# Side chains at the interface of a nanobody and toxin MazF

The target was toxin MazF from Lactobacillaceae: MSKNIATAYVRFVQVSGGKRRPIFILQETEDKVFFFDITTKFKNKAEEIKKHYFEIKEYENTGLKKHSWIDTYRRYSVSKKDTNVKHIGRLSDQDIHRLVKFLRKNAKK

The starting binder was a nanobody, numbered sequentially here rather than by an antibody scheme: EVQLVESGGGVVQPGGSLRLSCAASGFPLDVYQVYWYRQAAGIERELIASIDIAGFPNYVKSVKGRFTISRDNSENTMYLQMNSLRAEDTGLYYCAKSKGPGGSIPSRADQGNLYWGQGTLVTVSS

The predicted pose of the binder on its target:
């Protein structure tokens, strides 16, 4: 069973540094992991930003402890040499179907 | 009753183009990571391209820039557009899907855990 929820060190986009945080893995190659960030910080975001946040509804087997969103605005990557990716769970089949619909809806135009 | 059926193979001259199709039945293709593999005579199957649930492709170096993987969700079909074909592209082309969404480039040992099509033959010959 493939685990697609993990923690990894994710560098900040605009400033130096980073932190270890939950991620949703899109694909994993021999040397890299490509992913969306998972966040609990939704409420105070601008509406333009919120359009890209997918709400996770089913938490069984995810390893997530809090109400969370997948931030689909930006795809990130990390080198496996540069960080320890720790797999913690998987998104439910139902939430995967919802995420795919969400991604297609946001990709139109 | 999961099925993947490849089509579109044929004989083409070097520099030519072909478009391969992988039609899926029994499941919605777009929730899985999907792959194209090829196998030349006397060689193990090799991954050449993949596409994830968000639509991002990945290619091996030998085909990058010449091949384009895509997915048409309304037809439940994945495609491989092959341009600038070379003699070394000759082989049997397979589509495959992961057991679950997301994932890794499968190792040789992990290939037994994929669902495979039957293959379609591409011959690049003058």
């Amino acid at each position: 069973m493939s685990k697609n929820i993990a923690t990894a060190y994710v560098r900040f986009v605009q400033v130096s540094g980073g932190k270890r945080r939950p991620i949703f893995i899109l694909q994993e190659t021999e040397d890299k992991v490509f992913f969306f960030d998972i966040t609990t910080k939704f409420k105070n975001k601008a509406e333009e930003i919120k359009k890209h946040y997918f709400e996770i509804k089913e938490y069984e087997n995810t390893g997530l402890k809090k109400h969370s969103w997948i931030d689909t605005y930006r795809r990130y990557s990390v080198s496996k040499k540069d960080t320890n990716v720790k797999h913690i769970g998987r998104l439910s089949d139902q939430d995967i179907h919802r995420l795919v619909k969400f991604l297609r809806k946001n990709a139109k135009k | 009753e999961v099925q993947l059926v490849e089509s579109g193979g044929g004989v083409v001259q070097p520099g030519g183009s072909l478009r391969l199709s992988c039609a899926a039945s029994g499941f919605p293709l777009d929730v899985y990571q999907v792959y194209w593999y090829r196998q030349a005579a006397g060689i193990e199957r090799e991954l050449i391209a993949s596409i994830d649930i968000a639509g991002f492709p990945n290619y091996v170096k030998s085909v990058k820039g010449r091949f384009t993987i895509s997915r048409d969700n309304s037809e439940n079909t994945m495609y491989l557009q092959m341009n600038s074909l070379r003699a070394e592209d000759t082989g049997l082309y397979y589509c495959a899907k992961s057991k679950g969404p997301g994932g890794s480039i499968p190792s040789r040992a992990d290939q037994g855990n994929l669902y495979w099509g039957q293959g379609t033959l591409v011959t690049v010959s003058s």

No experiment stands behind these structures or binding outcomes; all are computed predictions.

## The three CDR loops

The first mutation, P28F, replaced a CDR1 proline that had no stable contact with the target. After P28F, the predicted affinity was about the same, and the starting design was retained. The phenylalanine found no stable partner either, probably because this position lay too far toward the edge to bury a ring.

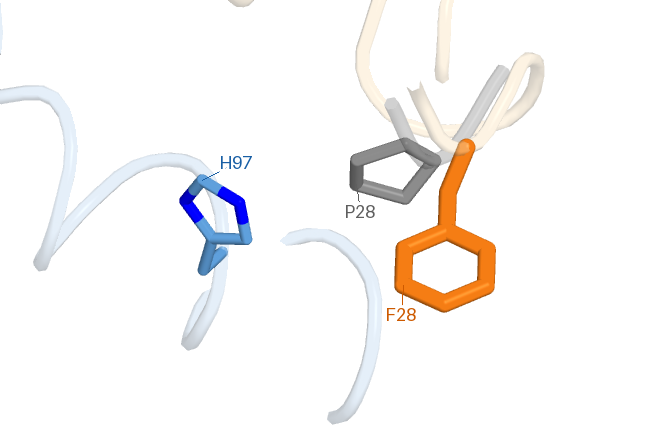
P28F is shown near target H97, with the old side chain gray, the new one orange and the target blue. In every panel, a dashed line is a polar contact in that particular model; the text follows the consensus of the predictions, so the two can differ.

S50V+I53Q+G102A changed a serine that grazed target Q27, an isoleucine that rested against target F24 and V100, and a glycine with no consistent contact. The combination seemed to hurt predicted binding severely and was dropped. No reliable binding geometry emerged. A polar amide would plausibly suit the hydrophobic F24 and V100 poorly, although I53Q was not tested alone.

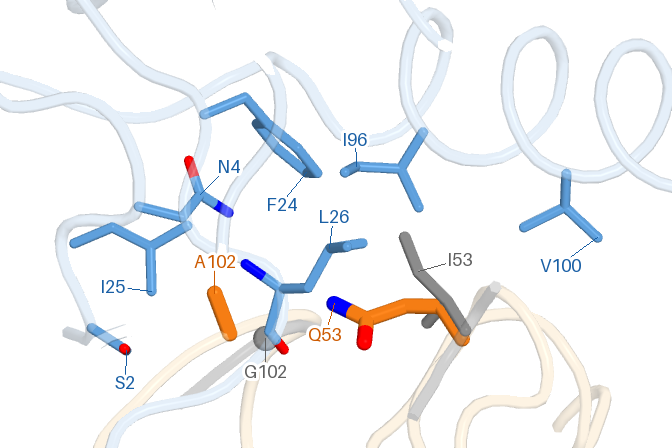
I53Q and G102A are overlaid on the earlier pose, with target N4, F24, I96 and V100.

The binder was next changed by G103S, at a CDR3 glycine that lightly touched target S2 and L26. What followed was enhanced predicted binding, and this mutant became the best design so far. The serine itself only brushed target S2, but binder S104 gained a hydrogen bond to the backbone of target E28, and binder P106 settled against that same glutamate. Serine allows fewer backbone conformations than glycine, so it may have helped by positioning its neighbors.

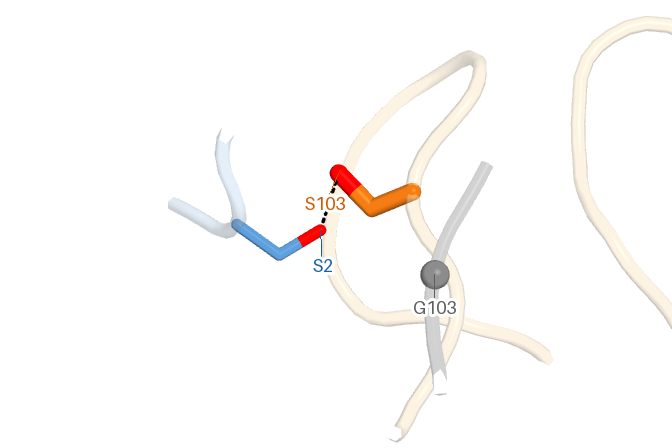
G103S is shown beside target S2.

V31W+G100V+G102F enlarged three small residues. V31 had lain against target I96, H97 and V100, G100 had grazed target M1, and G102 had made a backbone hydrogen bond with target N4. This variant was predicted to be a far weaker binder than the best design so far. It could not be placed confidently on the target, so crowding by the added bulk was only a plausible explanation.

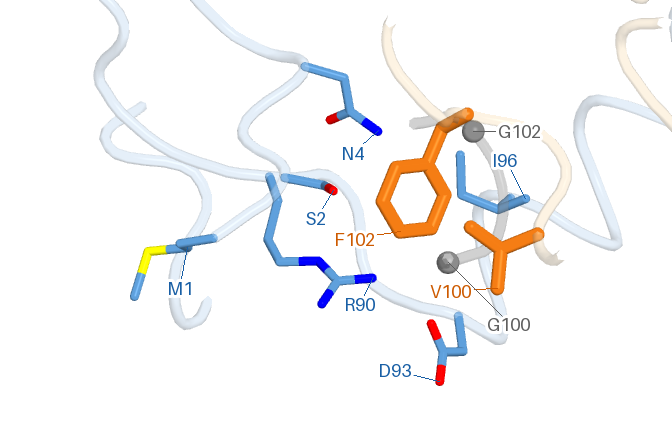
G102F and G100V are shown with target M1, N4, R90, D93 and I96.

I53M altered the CDR2 isoleucine that sat against target F24, I96 and V100 and made a backbone hydrogen bond with target R104. With I53M, modelled binding weakened sharply, and isoleucine stayed. Methionine reached the same hydrophobic residues and also target L99, but the hydrogen bond disappeared and binder A54 lost contact with target L26. The patch apparently favored a compact, branched shape over a longer, flexible chain, even one that touched more residues.

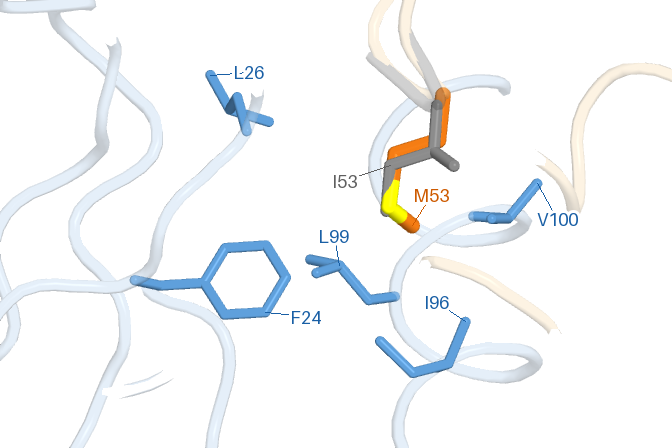
I53M is shown among target F24, L26, I96, L99 and V100.

## Along the target strand around Q27 and E28

I105P replaced a CDR3 isoleucine that only skimmed target E28. After this mutation, the computed affinity was essentially unchanged, and it was not kept. The proline leaned on target S2 instead, seemingly exchanging one peripheral contact for another.

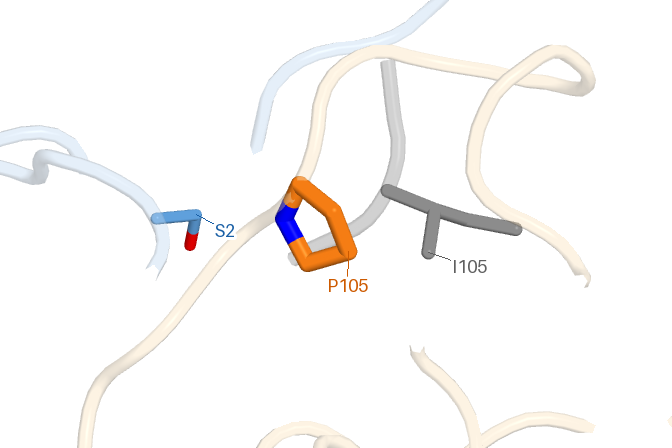
I105P is shown next to target S2.

S104R removed a serine that made a backbone hydrogen bond with target S2 and also bonded to the backbone of target E28. The mutation seemed to hurt predicted binding and was set aside. The arginine kept the S2 bond, formed a salt bridge with target E28 and hydrogen-bonded to target H87. However, the bond to the E28 backbone was gone, as was the packing of binder P106 against E28. Those losses, together with the cost of ordering and desolvating a long charged side chain, may have outweighed the new interactions.

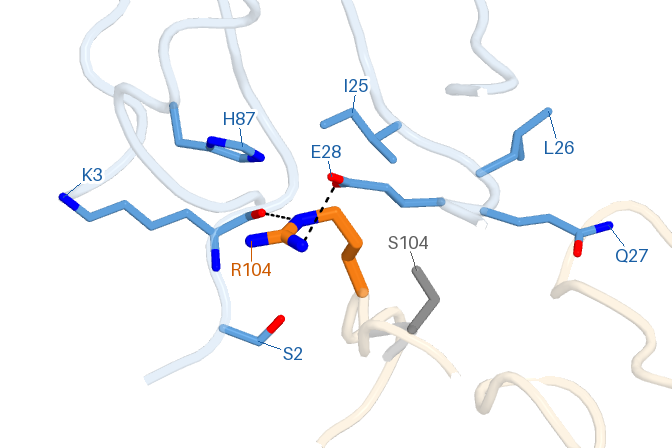
Binder mutation S104R is shown with target S2, Q27, E28 and H87.

The binder was then changed by S50D+D52M+G102M. S50 had hydrogen-bonded to target Q27, D52 had rested on target L26, and G102 had made its backbone bond with target N4. What followed was a large predicted impairment, and the mutant was discarded. With no dependable model of the complex, the cause remained open: either altered polar groups in CDR2 or a side chain in place of the CDR3 glycine could have been responsible.

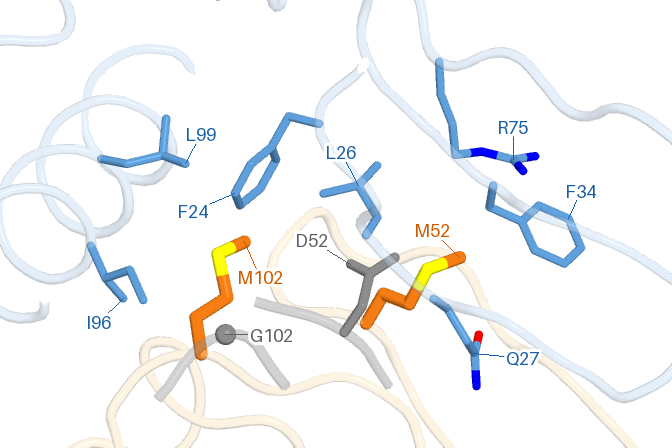
G102M and D52M are shown with target F24, L26, Q27, R75 and I96.

Q33N+P106Y changed a CDR1 glutamine lying against target Q27 and a CDR3 proline that contacted target E28 and shared a main-chain hydrogen bond with target E30. This variant was a stronger predicted binder than the best design so far, so both mutations were carried forward with G103S. The shorter N33 hydrogen-bonded to the backbone of target L26, while Y106 kept the E28 contact without the E30 bond. A well-placed amide or a broader packing surface might each have helped; the pair did not separate them.

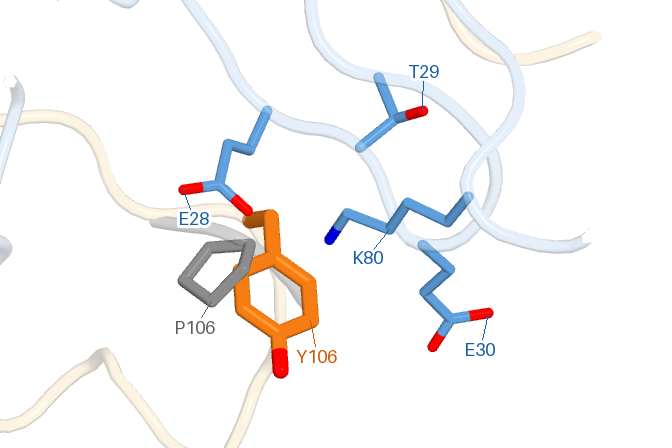
P106Y is shown with target E28, T29, E30 and K80.

V31L+N33R+P57T replaced that new asparagine, along with the valine against target H97 and V100 and a proline that grazed target Q27 and R75. With these mutations, predicted binding weakened greatly, and none was retained. L31 kept the valine's partners, R33 bonded to the backbones of target I25 and L26, and T57 still brushed target Q27. Elsewhere, binder I53 lost contact with target I96. The larger residues may have disturbed that hydrophobic packing, but the contacts did not clearly explain so large a drop.

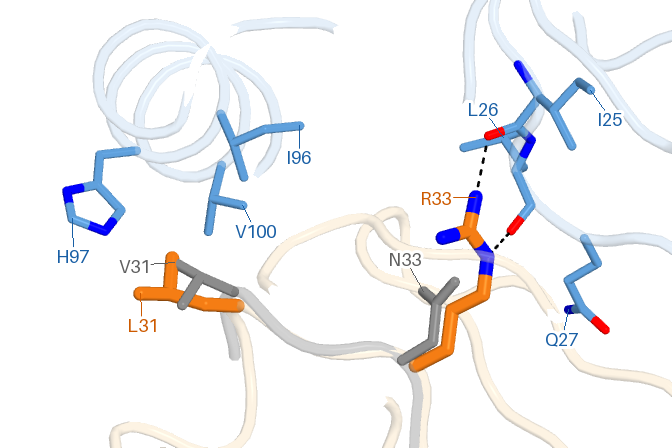
V31L and N33R are shown with target I25, L26, H97 and V100.

## CDR3 between the strand and the helix

S98P+G100N+S104V fell entirely within CDR3. S98 had no regular partner, G100 lightly touched target M1, and S104 made a backbone hydrogen bond with target S2. After these mutations, the predicted affinity was higher, and this became the best design so far. V104 nestled against target I25, Q27 and E28, N100 brushed target R90 and D93, and P98 made no stable contact. A compact valine may have fitted the strand better than either serine or arginine, and proline may have stiffened the loop, though no single mutation could be credited.

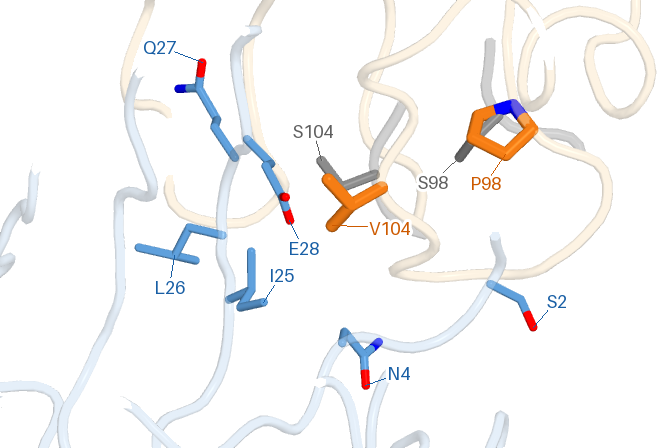
S104V and S98P are shown with target S2, I25, Q27 and E28.

Y106F removed the hydroxyl from a ring that lay against target E28 and H87. The change seemed neutral for predicted binding, so tyrosine remained. Phenylalanine contacted target E28 and T29, which suggested that the ring supplied the useful surface and the hydroxyl added little.

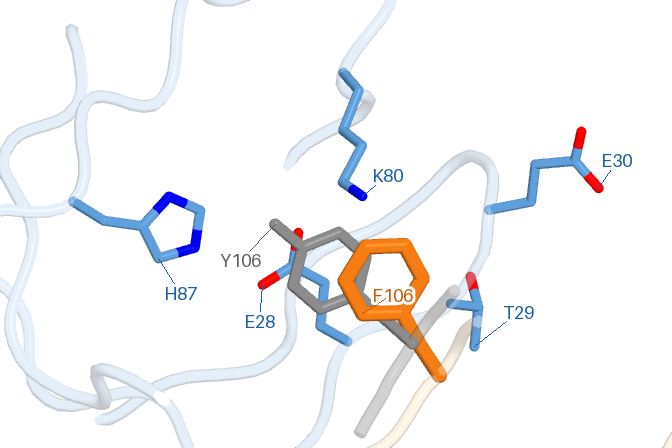
Y106F is shown with target E28, T29 and H87.

The binder was changed next by P101W+Y106N+D110E. P101 had rested on target D93 and I96 in the helix, Y106 had lain against target E28 and H87, and D110 had no lasting contact. The predicted consequence was impaired binding, and the mutant was dropped. W101 added target H97 and a backbone hydrogen bond with target R90, N106 hydrogen-bonded to target E28, and E110 remained unengaged. Meanwhile, binder V31 lost target V100 and binder A54 lost target L26. The bulky tryptophan may have shifted the other loops, or the missing ring at 106 may have mattered.

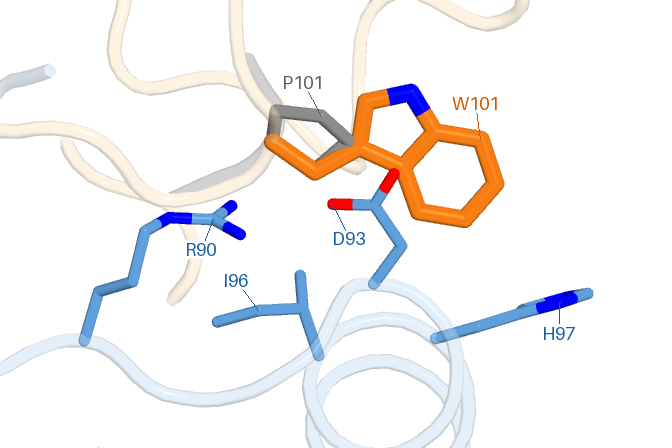
P101W is shown with target R90, D93, I96 and H97.

## CDR2 and the contacts around the helix

S50R replaced the CDR2 serine that hydrogen-bonded to target Q27. In predicted binding, this variant was about level with the best design so far, and it was not adopted. The arginine lay along target Q27 and bonded to the backbone of target E28, while binder N33 lost its bond to the target L26 backbone. The gains and losses apparently cancelled.

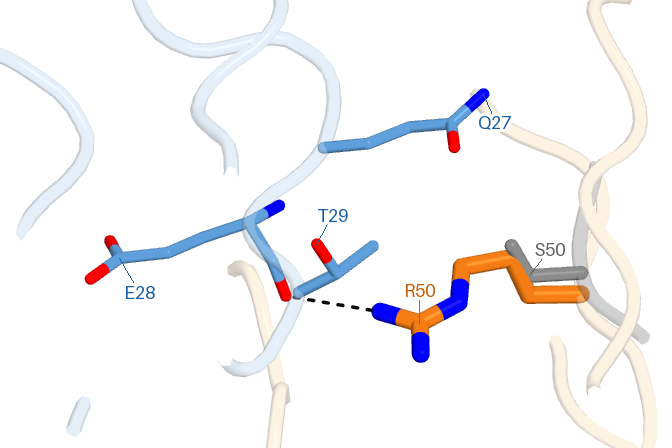
S50R is shown beside target Q27, E28 and T29.

P28T+P101H removed two prolines, the first grazing target H97 and the second seated against target D93 and I96. With this pair, computed binding weakened, and both prolines stayed. T28 had no stable contact and H101 kept the same partners, so the contacts offered little explanation. Since position 28 had tolerated phenylalanine, losing the compact, rigid ring at 101 was the likelier cause, though this was not isolated.

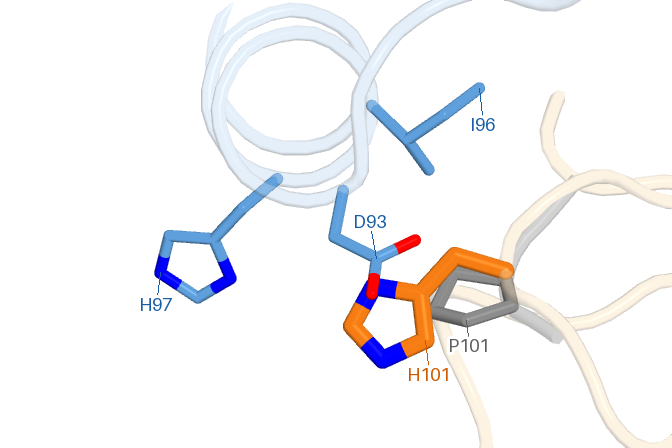
P101H is shown with target D93, I96 and H97.

I53M+I105H changed the isoleucine against target F24, I96 and V100 and the one that skimmed target E28. After these mutations, the expected affinity was much lower, and neither was kept. M53 again extended to target L99, this time with a backbone hydrogen bond to target R104. H105 still only brushed target E28, and binder V104 lost contact with target Q27. Methionine was the probable culprit, given its effect alone. Because it fared badly both with and without the R104 bond, side-chain fit seemed the better explanation.

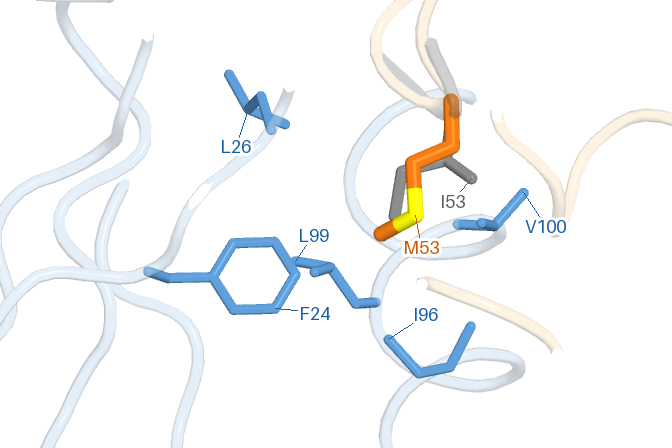
I53M is shown surrounded by target F24, L26, I96, L99 and V100.

V31Y+F56Y+P57Y introduced three tyrosines. V31 had contacted target H97 and V100, F56 had lain against target L26 and R75 with a backbone hydrogen bond to target Q27, and P57 had grazed that glutamine. The set seemed to hurt modelled binding and was left behind. Y31 added packing and a hydrogen bond with target R104, and binder P101 gained target H97. However, Y56 lost the Q27 bond, Y57 had no stable partner, and binder D30 lost target V100. Accommodating the tyrosines probably cost more than the new contacts returned.

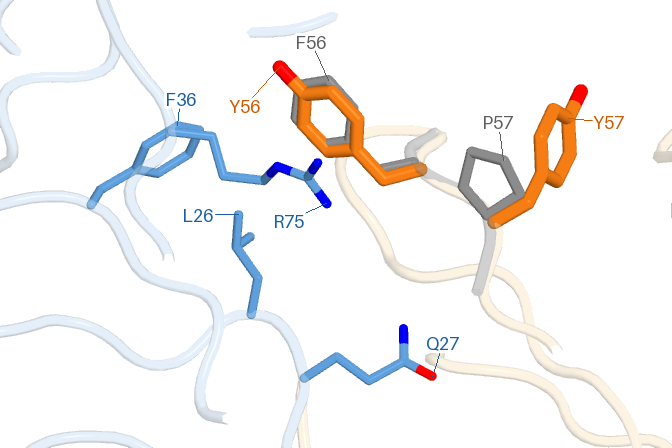
F56Y and P57Y are shown with target L26, Q27, F36 and R75.

The binder was also changed by N58S, at a CDR2 asparagine in glancing contact with target Q27, T29 and F34. Essentially no net effect on binding was predicted, and asparagine was retained. Serine still brushed target Q27 and T29, suggesting that the slight touch on F34 contributed little.

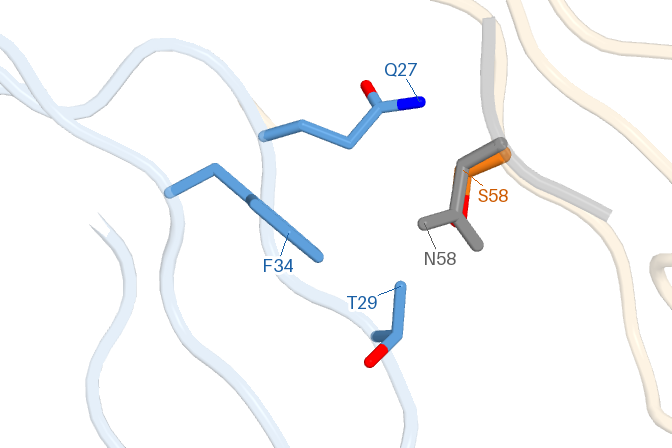
N58S is shown with target Q27, T29 and F34.

## The whole interface

The best design overall carried Q33N+S98P+G100N+G103S+S104V+P106Y. It was predicted to bind far better than the starting nanobody, and its interface was modelled with confidence.

Its sequence was: EVQLVESGGGVVQPGGSLRLSCAASGFPLDVYNVYWYRQAAGIERELIASIDIAGFPNYVKSVKGRFTISRDNSENTMYLQMNSLRAEDTGLYYCAKPKNPGSVIYSRADQGNLYWGQGTLVTVSS

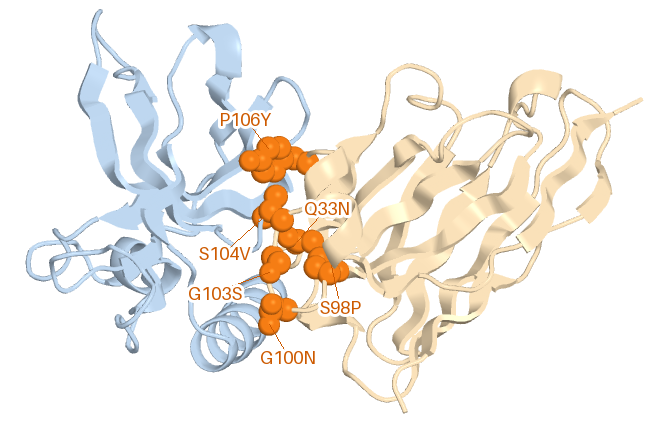
The final complex is shown with the target pale blue, the binder pale orange and the side chains that differ from the start as orange spheres.

Against the target helix, the predictions favored compact nonpolar side chains: binder I53 on target I96, V100 and nearby F24, binder V31 on target H97 and V100, and binder P101 on target D93 and I96. The evidence was firmest for I53, since the other two were changed only in combinations. The acidic binder D30 supplied a salt bridge to target R104 but was never varied.

Along the target strand, the favored design combined short polar groups with close packing. Binder N33 bonded to the backbone of target L26, and binder S50 and D52 bonded to target Q27, while binder A54 and F56 covered target L26. In CDR3, the preferred arrangement had glycine at 102 bonding through the backbone with target N4, serine at 103, a small branched residue at 104, and either tyrosine or phenylalanine at 106 against target E28.

The predictions argued against methionine at binder position 53 and arginine at 104 and, less directly, against enlarging 31, 101 or 102. Single substitutions at binder positions 28, 50, 58 and 105 made little difference. Overall, they favored side chains that fitted while preserving their neighbors' contacts over longer ones that reached extra partners.